User: What chemical problem does this site pose? The target is a TPR domain protein from Methanothrix sp., and the binder is an antibody Fv.

Target: MKKYKESHACLDEALRINPRHVSCWTIKGWAFNCQNKHKDALVYLDRAIELDPHYVDAWYQKHLALNDLNRKAEADVALAKARELGFKG

Starting antibody: VH: QVQLQQSGGGLVQPGGSMKIFCAASGFNFSIQFMDWVRQSPEKGLEWVAEILSKLLDYETYYAESVKGRFTITRDDSKSRMSLQMNSLRAEDTGIYYCSGEHNGESYWGQGTTVTVSS VL: DIQLTQTPLSLPVSLGDQASISCRSSQSLVDFDGNSFLHWYLQKPGQSPKLLIYKVSYRASGVPDRFSGSGSGTDFTLKISSVEAEDLGVYFCSQTNNRITFGGGTKLEIK

This is the structural model for those sequences.
């Protein structure tokens, strides 16, 4: 519980230093997915994709969040995009 | 579809103040970072200021040359960004562009000329 | 601050020539994933800069494939395989790895 709060604080500080750090946006999305906060995850993952629409991990994490929100058609689109960009799974 | 429409600008005396605006459409403004970039013959393109999205508490950043004189703000409900420029100097003269990013690509407004003279 | 140095400052060409513009960064532009956020813009007279290439080598929407970008680390290149009249103007490199900085520009002009 407190582990995620400290991780988000570190990531937020990294983003203040470089707000275009696509990996940091994606890691925040991943962390929210691990917390089962899938709506929050999508907000960060959508920002990552706005910065770099070729970032495979952001699309895959978006797929996971959408699946858990029972938005299956959108989840399938996100997985297809991740696979087009080189995701093996 | 993405459009950044600028307004304001003009002639101002040294020491004066001016506010310029940038209105956005065709993308989700509330998650974007917004920037001001200026252009002059002497310095070329020079980043001026940035305002982050609500997710990063609307944090602001300024080039050293404008800190304490310029204030960047945004109103997400109107999809609008503003730059308040105080204590203007001759070296602030230039064309001011707003810019943002959408889907990996950057988008720029048409430019607003600010002239600080006499 | 990351400084970007462009060469040449002016590049006179004939229509149909190949053109090459260099951008050198004062620091490596490589993130954790090996990506460089190095971009290229064209500014035509009286217009705002328009994005041509982002992340070294991705062409922006509507940009013809005669434009290509390459490079890594500190050294980056924009190439135009066959210059057309609409390509004339000033080219800028820019980086967004750490804040935003711009190169000084390269003017592509007719001999």
């Amino acid at each position: 519980m407190k582990k995620y709060k400290e991780s988000h604080a570190c990531l937020d500080e990294a983003l203040r230093i470089n707000p275009r750090h696509v990996s940091c946006w994606t890691i925040k999305g991943w962390a929210f997915n691990c917390q089962n906060k899938h709506k929050d995850a999508l907000v960060y993952l959508d920002r990552a994709i706005e910065l770099d629409p070729h970032y495979v991990d952001a699309w895959y994490q978006k797929h996971l969040a959408l699946n858990d929100l029972n938005r299956k058609a959108e989840a399938d689109v996100a997985l297809a995009k991740a696979r087009e960009l080189g995701f093996k799974g | 579809q993405v459009q950044l429409q600028q307004s304001g600008g003009g002639l101002v005396q040294p020491g004066g103040s001016m506010k310029i605006f940038c209105a956005a459409s065709g993308f989700n403004f509330s998650i974007q970072f917004m920037d001001w970039v200026r252009q002059s013959p002497e310095k070329g393109l020079e980043w001026v200021a940035e305002i982050l999205s609500k997710l990063l508490d609307y944090e602001t950043y300024y080039a050293e040359s404008v800190k304490g004189r310029f204030t960047i703000t945004r109103d997400d409900s109107k999809s609008r960004m503003s730059l308040q420029m105080n204590s203007l100097r001759a070296e602030d003269t230039g064309i001011y562009y707003c810019s943002g990013e959408h889907n990996g690509e950057s988008y720029w407004g048409q430019g607003t000329t600010v002239t600080v003279s006499s | 601050d990351i400084q970007l140095t462009q060469t040449p400052l002016s590049l006179p060409v004939s229509l149909g020539d190949q053109a090459s513009i260099s951008c050198r960064s004062s620091q490596s532009l490589v993130d954790f994933d090996g990506n460089s956020f190095l971009h290229w813009y064209l500014q035509k007279p009286g217009q705002s800069p328009k994005l041509l290439i982002y992340k070294v080598s991705y062409r922006a929407s509507g940009v013809p494939d005669r434009f290509s970008g390459s490079g890594s680390g500190t050294d980056f290149t924009l190439k135009i395989s066959s210059v057309e009249a609409e390509d004339l103007g000033v080219y800028f490199c820019s980086q967004t790895n750490n804040r935003i900085t711009f190169g000084g520009g390269t003017k592509l002009e007719i001999k």

Reply: The site mixes exposed arginines and carboxylates with aromatic and aliphatic patches across helices and loops. An antibody must accommodate both charges while covering nonpolar surface. Every structure and outcome here is a model's prediction, not a measurement. Numbering runs sequentially along each chain, following no antibody scheme.

User: Suppose the first round introduces light-chain Asp33Glu. What happens to binding?

Reply: Predicted binding stays put. Aspartate hydrogen-bonds to target Ser23 and rests against Tyr55; the longer glutamate touches both and bonds to Tyr55 instead. That looks like an even trade, and the starting antibody remains the current lead.

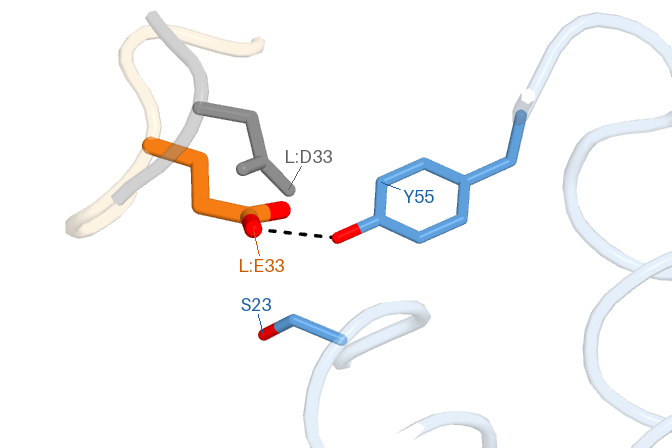
Light-chain Asp33Glu beside target Ser23 and Tyr55, with the old side chain gray, the new one orange and target residues blue. Each close-up shows one of several predicted models, with close polar atoms joined by dashes; a bond that most other predictions lack is treated as absent in the text.

User: Is light-chain Tyr54Trp + Ile100Leu an upgrade?

Reply: No, a predicted downgrade. The framework tyrosine grazes target Pro53 and His54, while the isoleucine lies against target Arg20. The variant cannot be placed reliably, so contacts do not explain the loss.

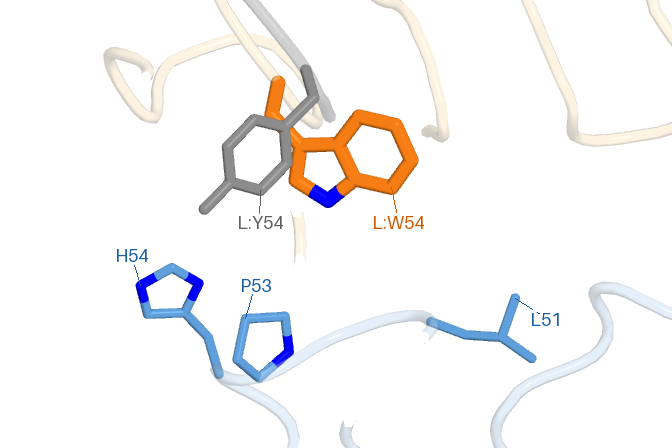
Light-chain Tyr54Trp with target Leu51, Pro53 and His54.

User: What is the expected binding outcome of heavy-chain Leu55Gln?

Reply: Probably improved binding, making this the current lead. In CDR-H2, glutamine covers target Trp25, Val43 and Tyr44 just as leucine does. Elsewhere, heavy-chain Ile31 gains contact with target Asp46, and light-chain Phe37 with target Asp52, so the benefit may be indirect.

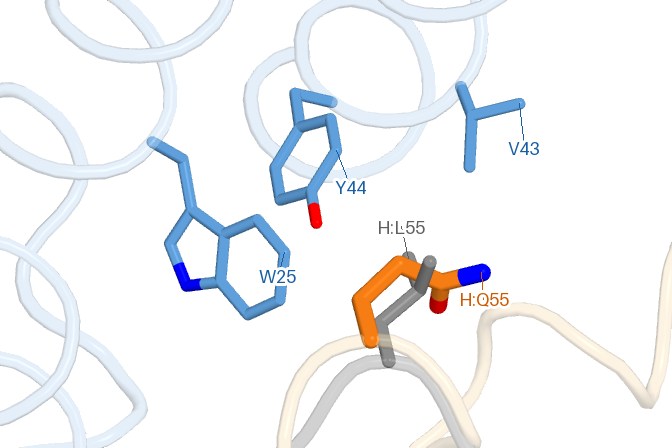
Heavy-chain Leu55Gln with target Trp25, Val43 and Tyr44.

User: Where does light-chain Phe32Leu + Asp33Glu + Thr96Val land relative to the current lead?

Reply: Below it, by prediction. Leucine scarcely reaches target His21, which the phenylalanine ring covers. Glutamate keeps a bond to target Ser23 but loses Tyr55. Valine still meets target Arg20, although heavy-chain Glu101 loses its packing there and its salt bridge to target Arg47. No single mutation can be blamed.

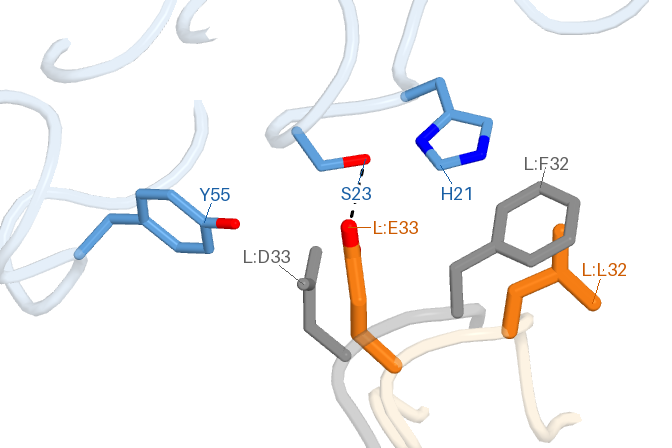
Light-chain Asp33Glu + Phe32Leu with target His21, Ser23 and Tyr55.

User: What happens to binding with heavy-chain Gly104Leu + light-chain Asn97Arg + light-chain Ile100Arg?

Reply: Predicted binding decreases sharply. In the current lead, the glycine and asparagine backbones bond to target Glu50 and Asn18 respectively, and isoleucine touches target Arg20. No dependable structure emerges for the variant; crowding near Glu50 and charge repulsion near Arg20 are possibilities.

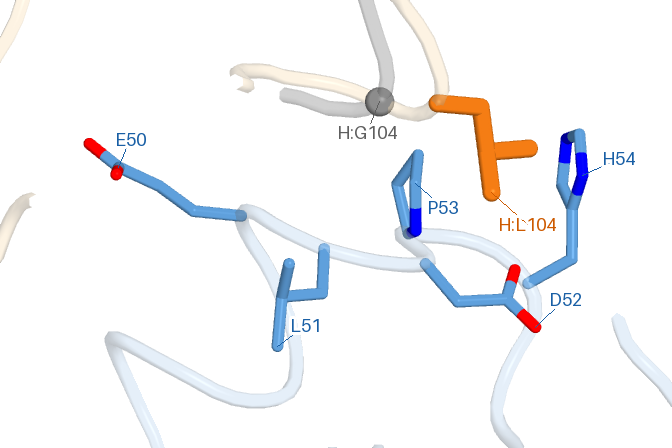
Heavy-chain Gly104Leu with target Glu50 through His54.

User: Is heavy-chain Phe33Asn + Asn103Leu an upgrade?

Reply: Yes, a predicted upgrade, and both mutations carry forward. The small asparagine largely gives up phenylalanine's packing against target Pro19, Trp25 and Arg47. Leucine in CDR-H3 preserves both hydrogen bonds to target Glu50, which use the antibody's backbone. New contacts join heavy-chain Glu101 to target Leu51, light-chain Asp31 to target His21, and light-chain Phe32 to target Cys24. These may outweigh losses that include contacts with target Arg16 and Tyr55.

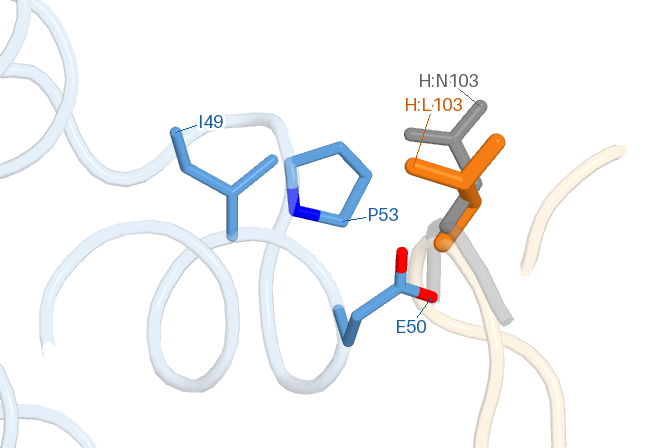
Heavy-chain Asn103Leu with target Ile49, Glu50 and Pro53.

User: What is expected from light-chain Thr96Val alone?

Reply: Probably diminished binding. Valine replaces a hydroxyl with a methyl beside target Arg20, and this position's backbone bond moves from target Asn18 to Arg20. Heavy-chain Asp35 and Glu50 lose their salt bridges to that arginine, which may prefer a more polar neighbor.

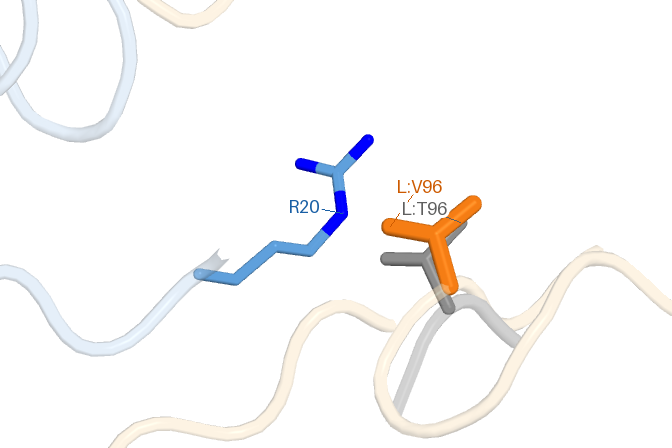
Light-chain Thr96Val with target Arg20, the old binder overlaid on the new pose.

User: Where does light-chain Phe37Gly land against the current lead?

Reply: Below it in the predictions. The CDR-L1 ring leans on target His21, whereas glycine makes no lasting contact. Light-chain Asp31 gains contacts nearby, but these apparently cannot replace the ring and two lost CDR-L3 backbone bonds to target Ile17 and Asn18.

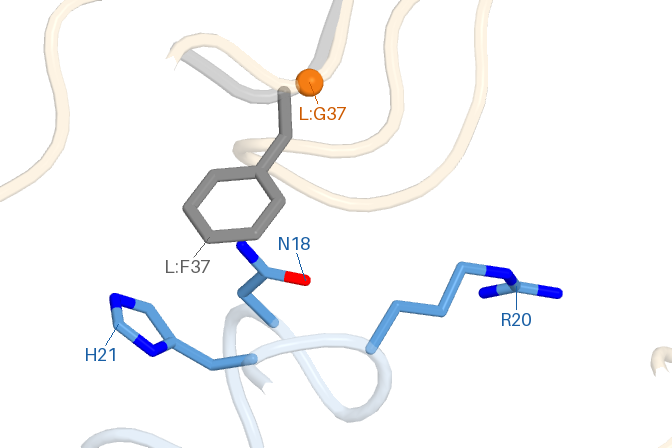
Light-chain Phe37Gly with target Asn18, Arg20 and His21.

User: Suppose this round brings heavy-chain Gln32Ser + heavy-chain Leu52Arg + light-chain Asn98His. What happens to binding?

Reply: Predicted binding increases, giving a new current lead. Arginine retains leucine's contact with target Pro19 and adds a hydrogen bond to the target Arg16 backbone. Serine gives up a bond to target Arg47, and histidine loses contact with target Ile17. Arginine's reach and hydrogen-bond donors may help, but its effect is not isolated. The salt bridges from heavy-chain Asp35 and Glu50 vanish here too, so their loss alone need not be harmful.

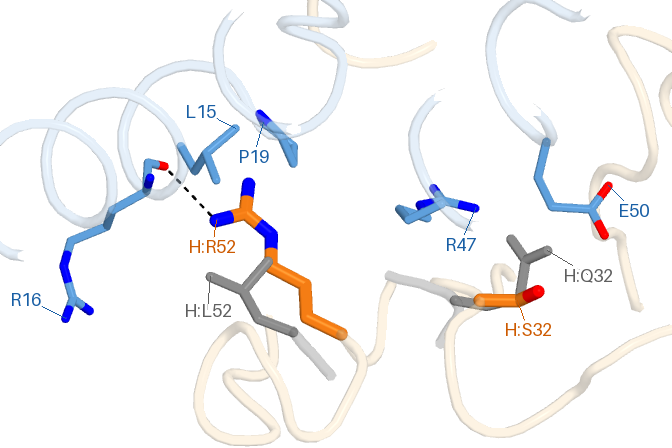
Heavy-chain Leu52Arg + Gln32Ser with target Leu15, Arg16, Pro19, Arg47 and Glu50.

User: Is heavy-chain Ser32Tyr + light-chain Phe37Val + light-chain Tyr54Asn an upgrade?

Reply: No, a large predicted downgrade. Beforehand, serine skims target Arg47, phenylalanine skims target Arg20, Val22 and Leu51, and tyrosine rests on target His54. None of the replacements holds a steady contact. The antibody shifts and CDR-H3 loses contacts with target Glu50, perhaps because the light-chain rings help seat it.

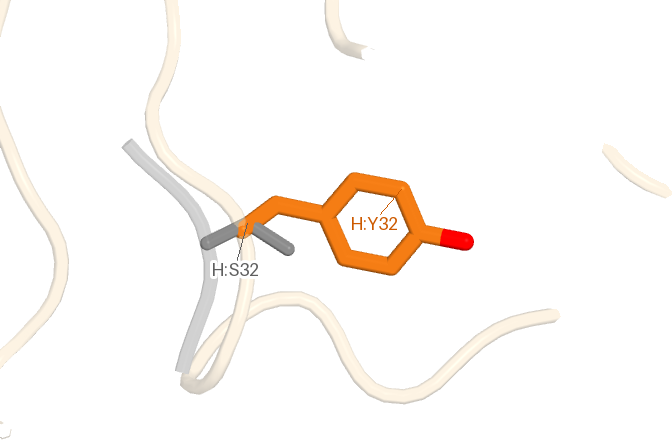
Heavy-chain Ser32Tyr, the old binder overlaid on the new pose, with no target residue near enough to draw.

User: What is the expected outcome of heavy-chain Ser32Tyr + light-chain Asp33Asn + light-chain Tyr58Phe?

Reply: Probably greatly diminished binding. These mutations add bulk near target Arg47, neutralize the partner of target Ser23, and remove a hydroxyl from a ring touching target His54. Without a trustworthy structure, the cause stays open.

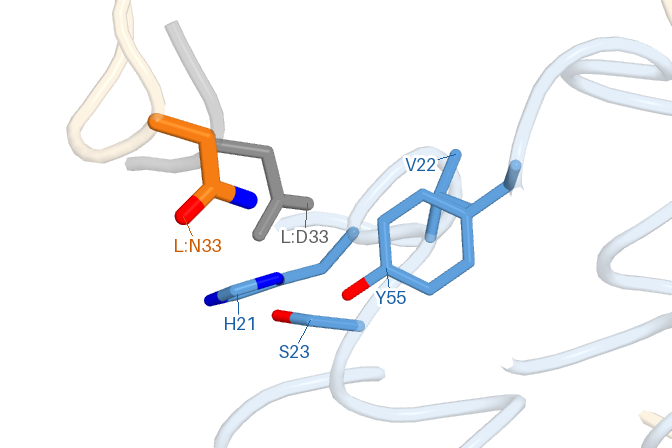
Light-chain Asp33Asn overlaid on the earlier pose, with target His21, Val22, Ser23 and Tyr55.

User: Where does heavy-chain Arg52Leu + heavy-chain Leu56Gln + light-chain Tyr58Arg land?

Reply: Far below the current lead, as modelled. Restoring leucine removes the bond to the target Arg16 backbone. Glutamine keeps target Trp25 but trades packing on Leu15 and Pro19 for a bond to Leu15's backbone. The new arginine bridges to target Asp52 and bonds to His54, while heavy-chain Glu59 loses its salt bridge to target Arg16. The polar gains seemingly cannot offset the CDR-H2 losses.

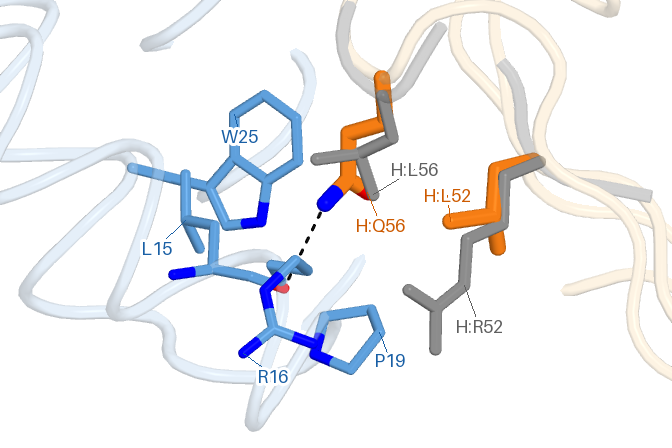
Heavy-chain Leu56Gln + Arg52Leu with target Leu15, Arg16, Pro19 and Trp25.

User: What happens to binding with heavy-chain His102Arg?

Reply: Computed binding decreases. Histidine hydrogen-bonds to target Glu50; arginine only lies against it, despite the complementary charge. Neighboring heavy-chain Leu103 loses its bond to that residue's backbone and its contact with target Pro53, suggesting that the longer side chain unsettles the loop.

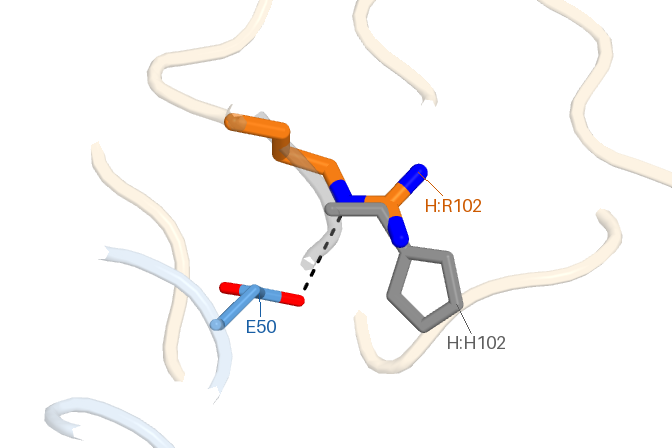
Heavy-chain His102Arg with target Glu50, the old binder overlaid on the new pose.

User: Is heavy-chain Gly104Ile an upgrade?

Reply: No, a severe predicted downgrade. Glycine bonds backbone to backbone with target Glu50, and the variant finds no convincing placement. A branched side chain plausibly blocks that close approach or disfavors the loop's shape.

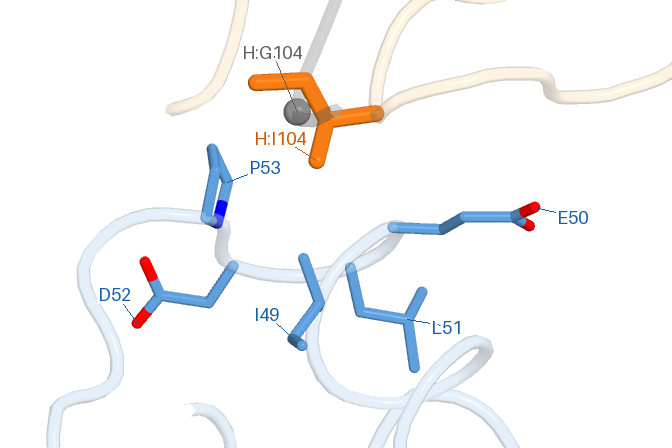
Heavy-chain Gly104Ile with target Ile49 through Pro53.

User: What is expected from heavy-chain Arg52Trp + Leu56Trp + His102Arg?

Reply: Probably much weaker binding. The original residues bond to target Arg16 and Glu50 and cover Leu15, Pro19 and Trp25; the new contacts are uncertain. Heavy-chain His102Arg is already unfavorable alone, and two bulky indoles may also crowd CDR-H2.

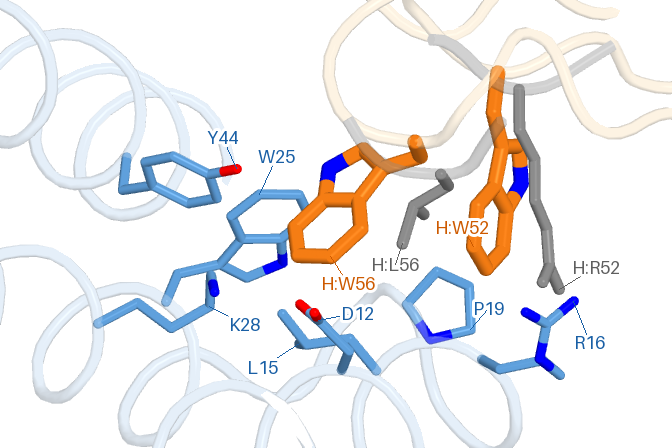
Heavy-chain Leu56Trp + Arg52Trp overlaid on the earlier pose, with target residues including Leu15, Arg16, Pro19 and Trp25.

User: Which design comes out best overall?

Reply: The one carrying heavy-chain Gln32Ser + Phe33Asn + Leu52Arg + Leu55Gln + Asn103Leu and light-chain Asn98His. It is predicted to be far better than the start, with moderate confidence in its interface.

Final antibody: VH: QVQLQQSGGGLVQPGGSMKIFCAASGFNFSISNMDWVRQSPEKGLEWVAEIRSKQLDYETYYAESVKGRFTITRDDSKSRMSLQMNSLRAEDTGIYYCSGEHLGESYWGQGTTVTVSS VL: DIQLTQTPLSLPVSLGDQASISCRSSQSLVDFDGNSFLHWYLQKPGQSPKLLIYKVSYRASGVPDRFSGSGSGTDFTLKISSVEAEDLGVYFCSQTNHRITFGGGTKLEIK

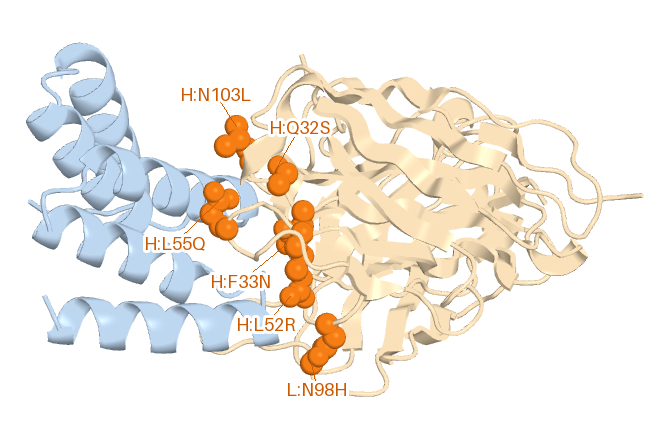
The final complex, target pale blue and antibody pale orange, with side chains that differ from the start as orange spheres.

User: What does this target want from a binder?

Reply: The predictions favor a CDR-H3 backbone held against target Glu50, with histidine at heavy-chain 102 and glycine at 104. In CDR-H2, they favor heavy-chain Arg52 bonding to the target Arg16 backbone, acidic heavy-chain Glu59 pairing with its charge, and medium-sized heavy-chain Gln55 and Leu56 covering the patch around target Trp25. Target Arg20 takes acidic heavy-chain Glu101 and small, polar light-chain Thr96.

On the light chain, they favor rings at 32, 37, 54 and 58 around target His21 and His54, a carboxylate at 33 near target Ser23, and lysine at 55 opposite target Asp52. Several of these preferences rest only on contacts or combined mutations. The clearest things to avoid are bulk at heavy-chain 104, arginine at heavy-chain 102, valine at light-chain 96 and stripping the side chain from light-chain Phe37.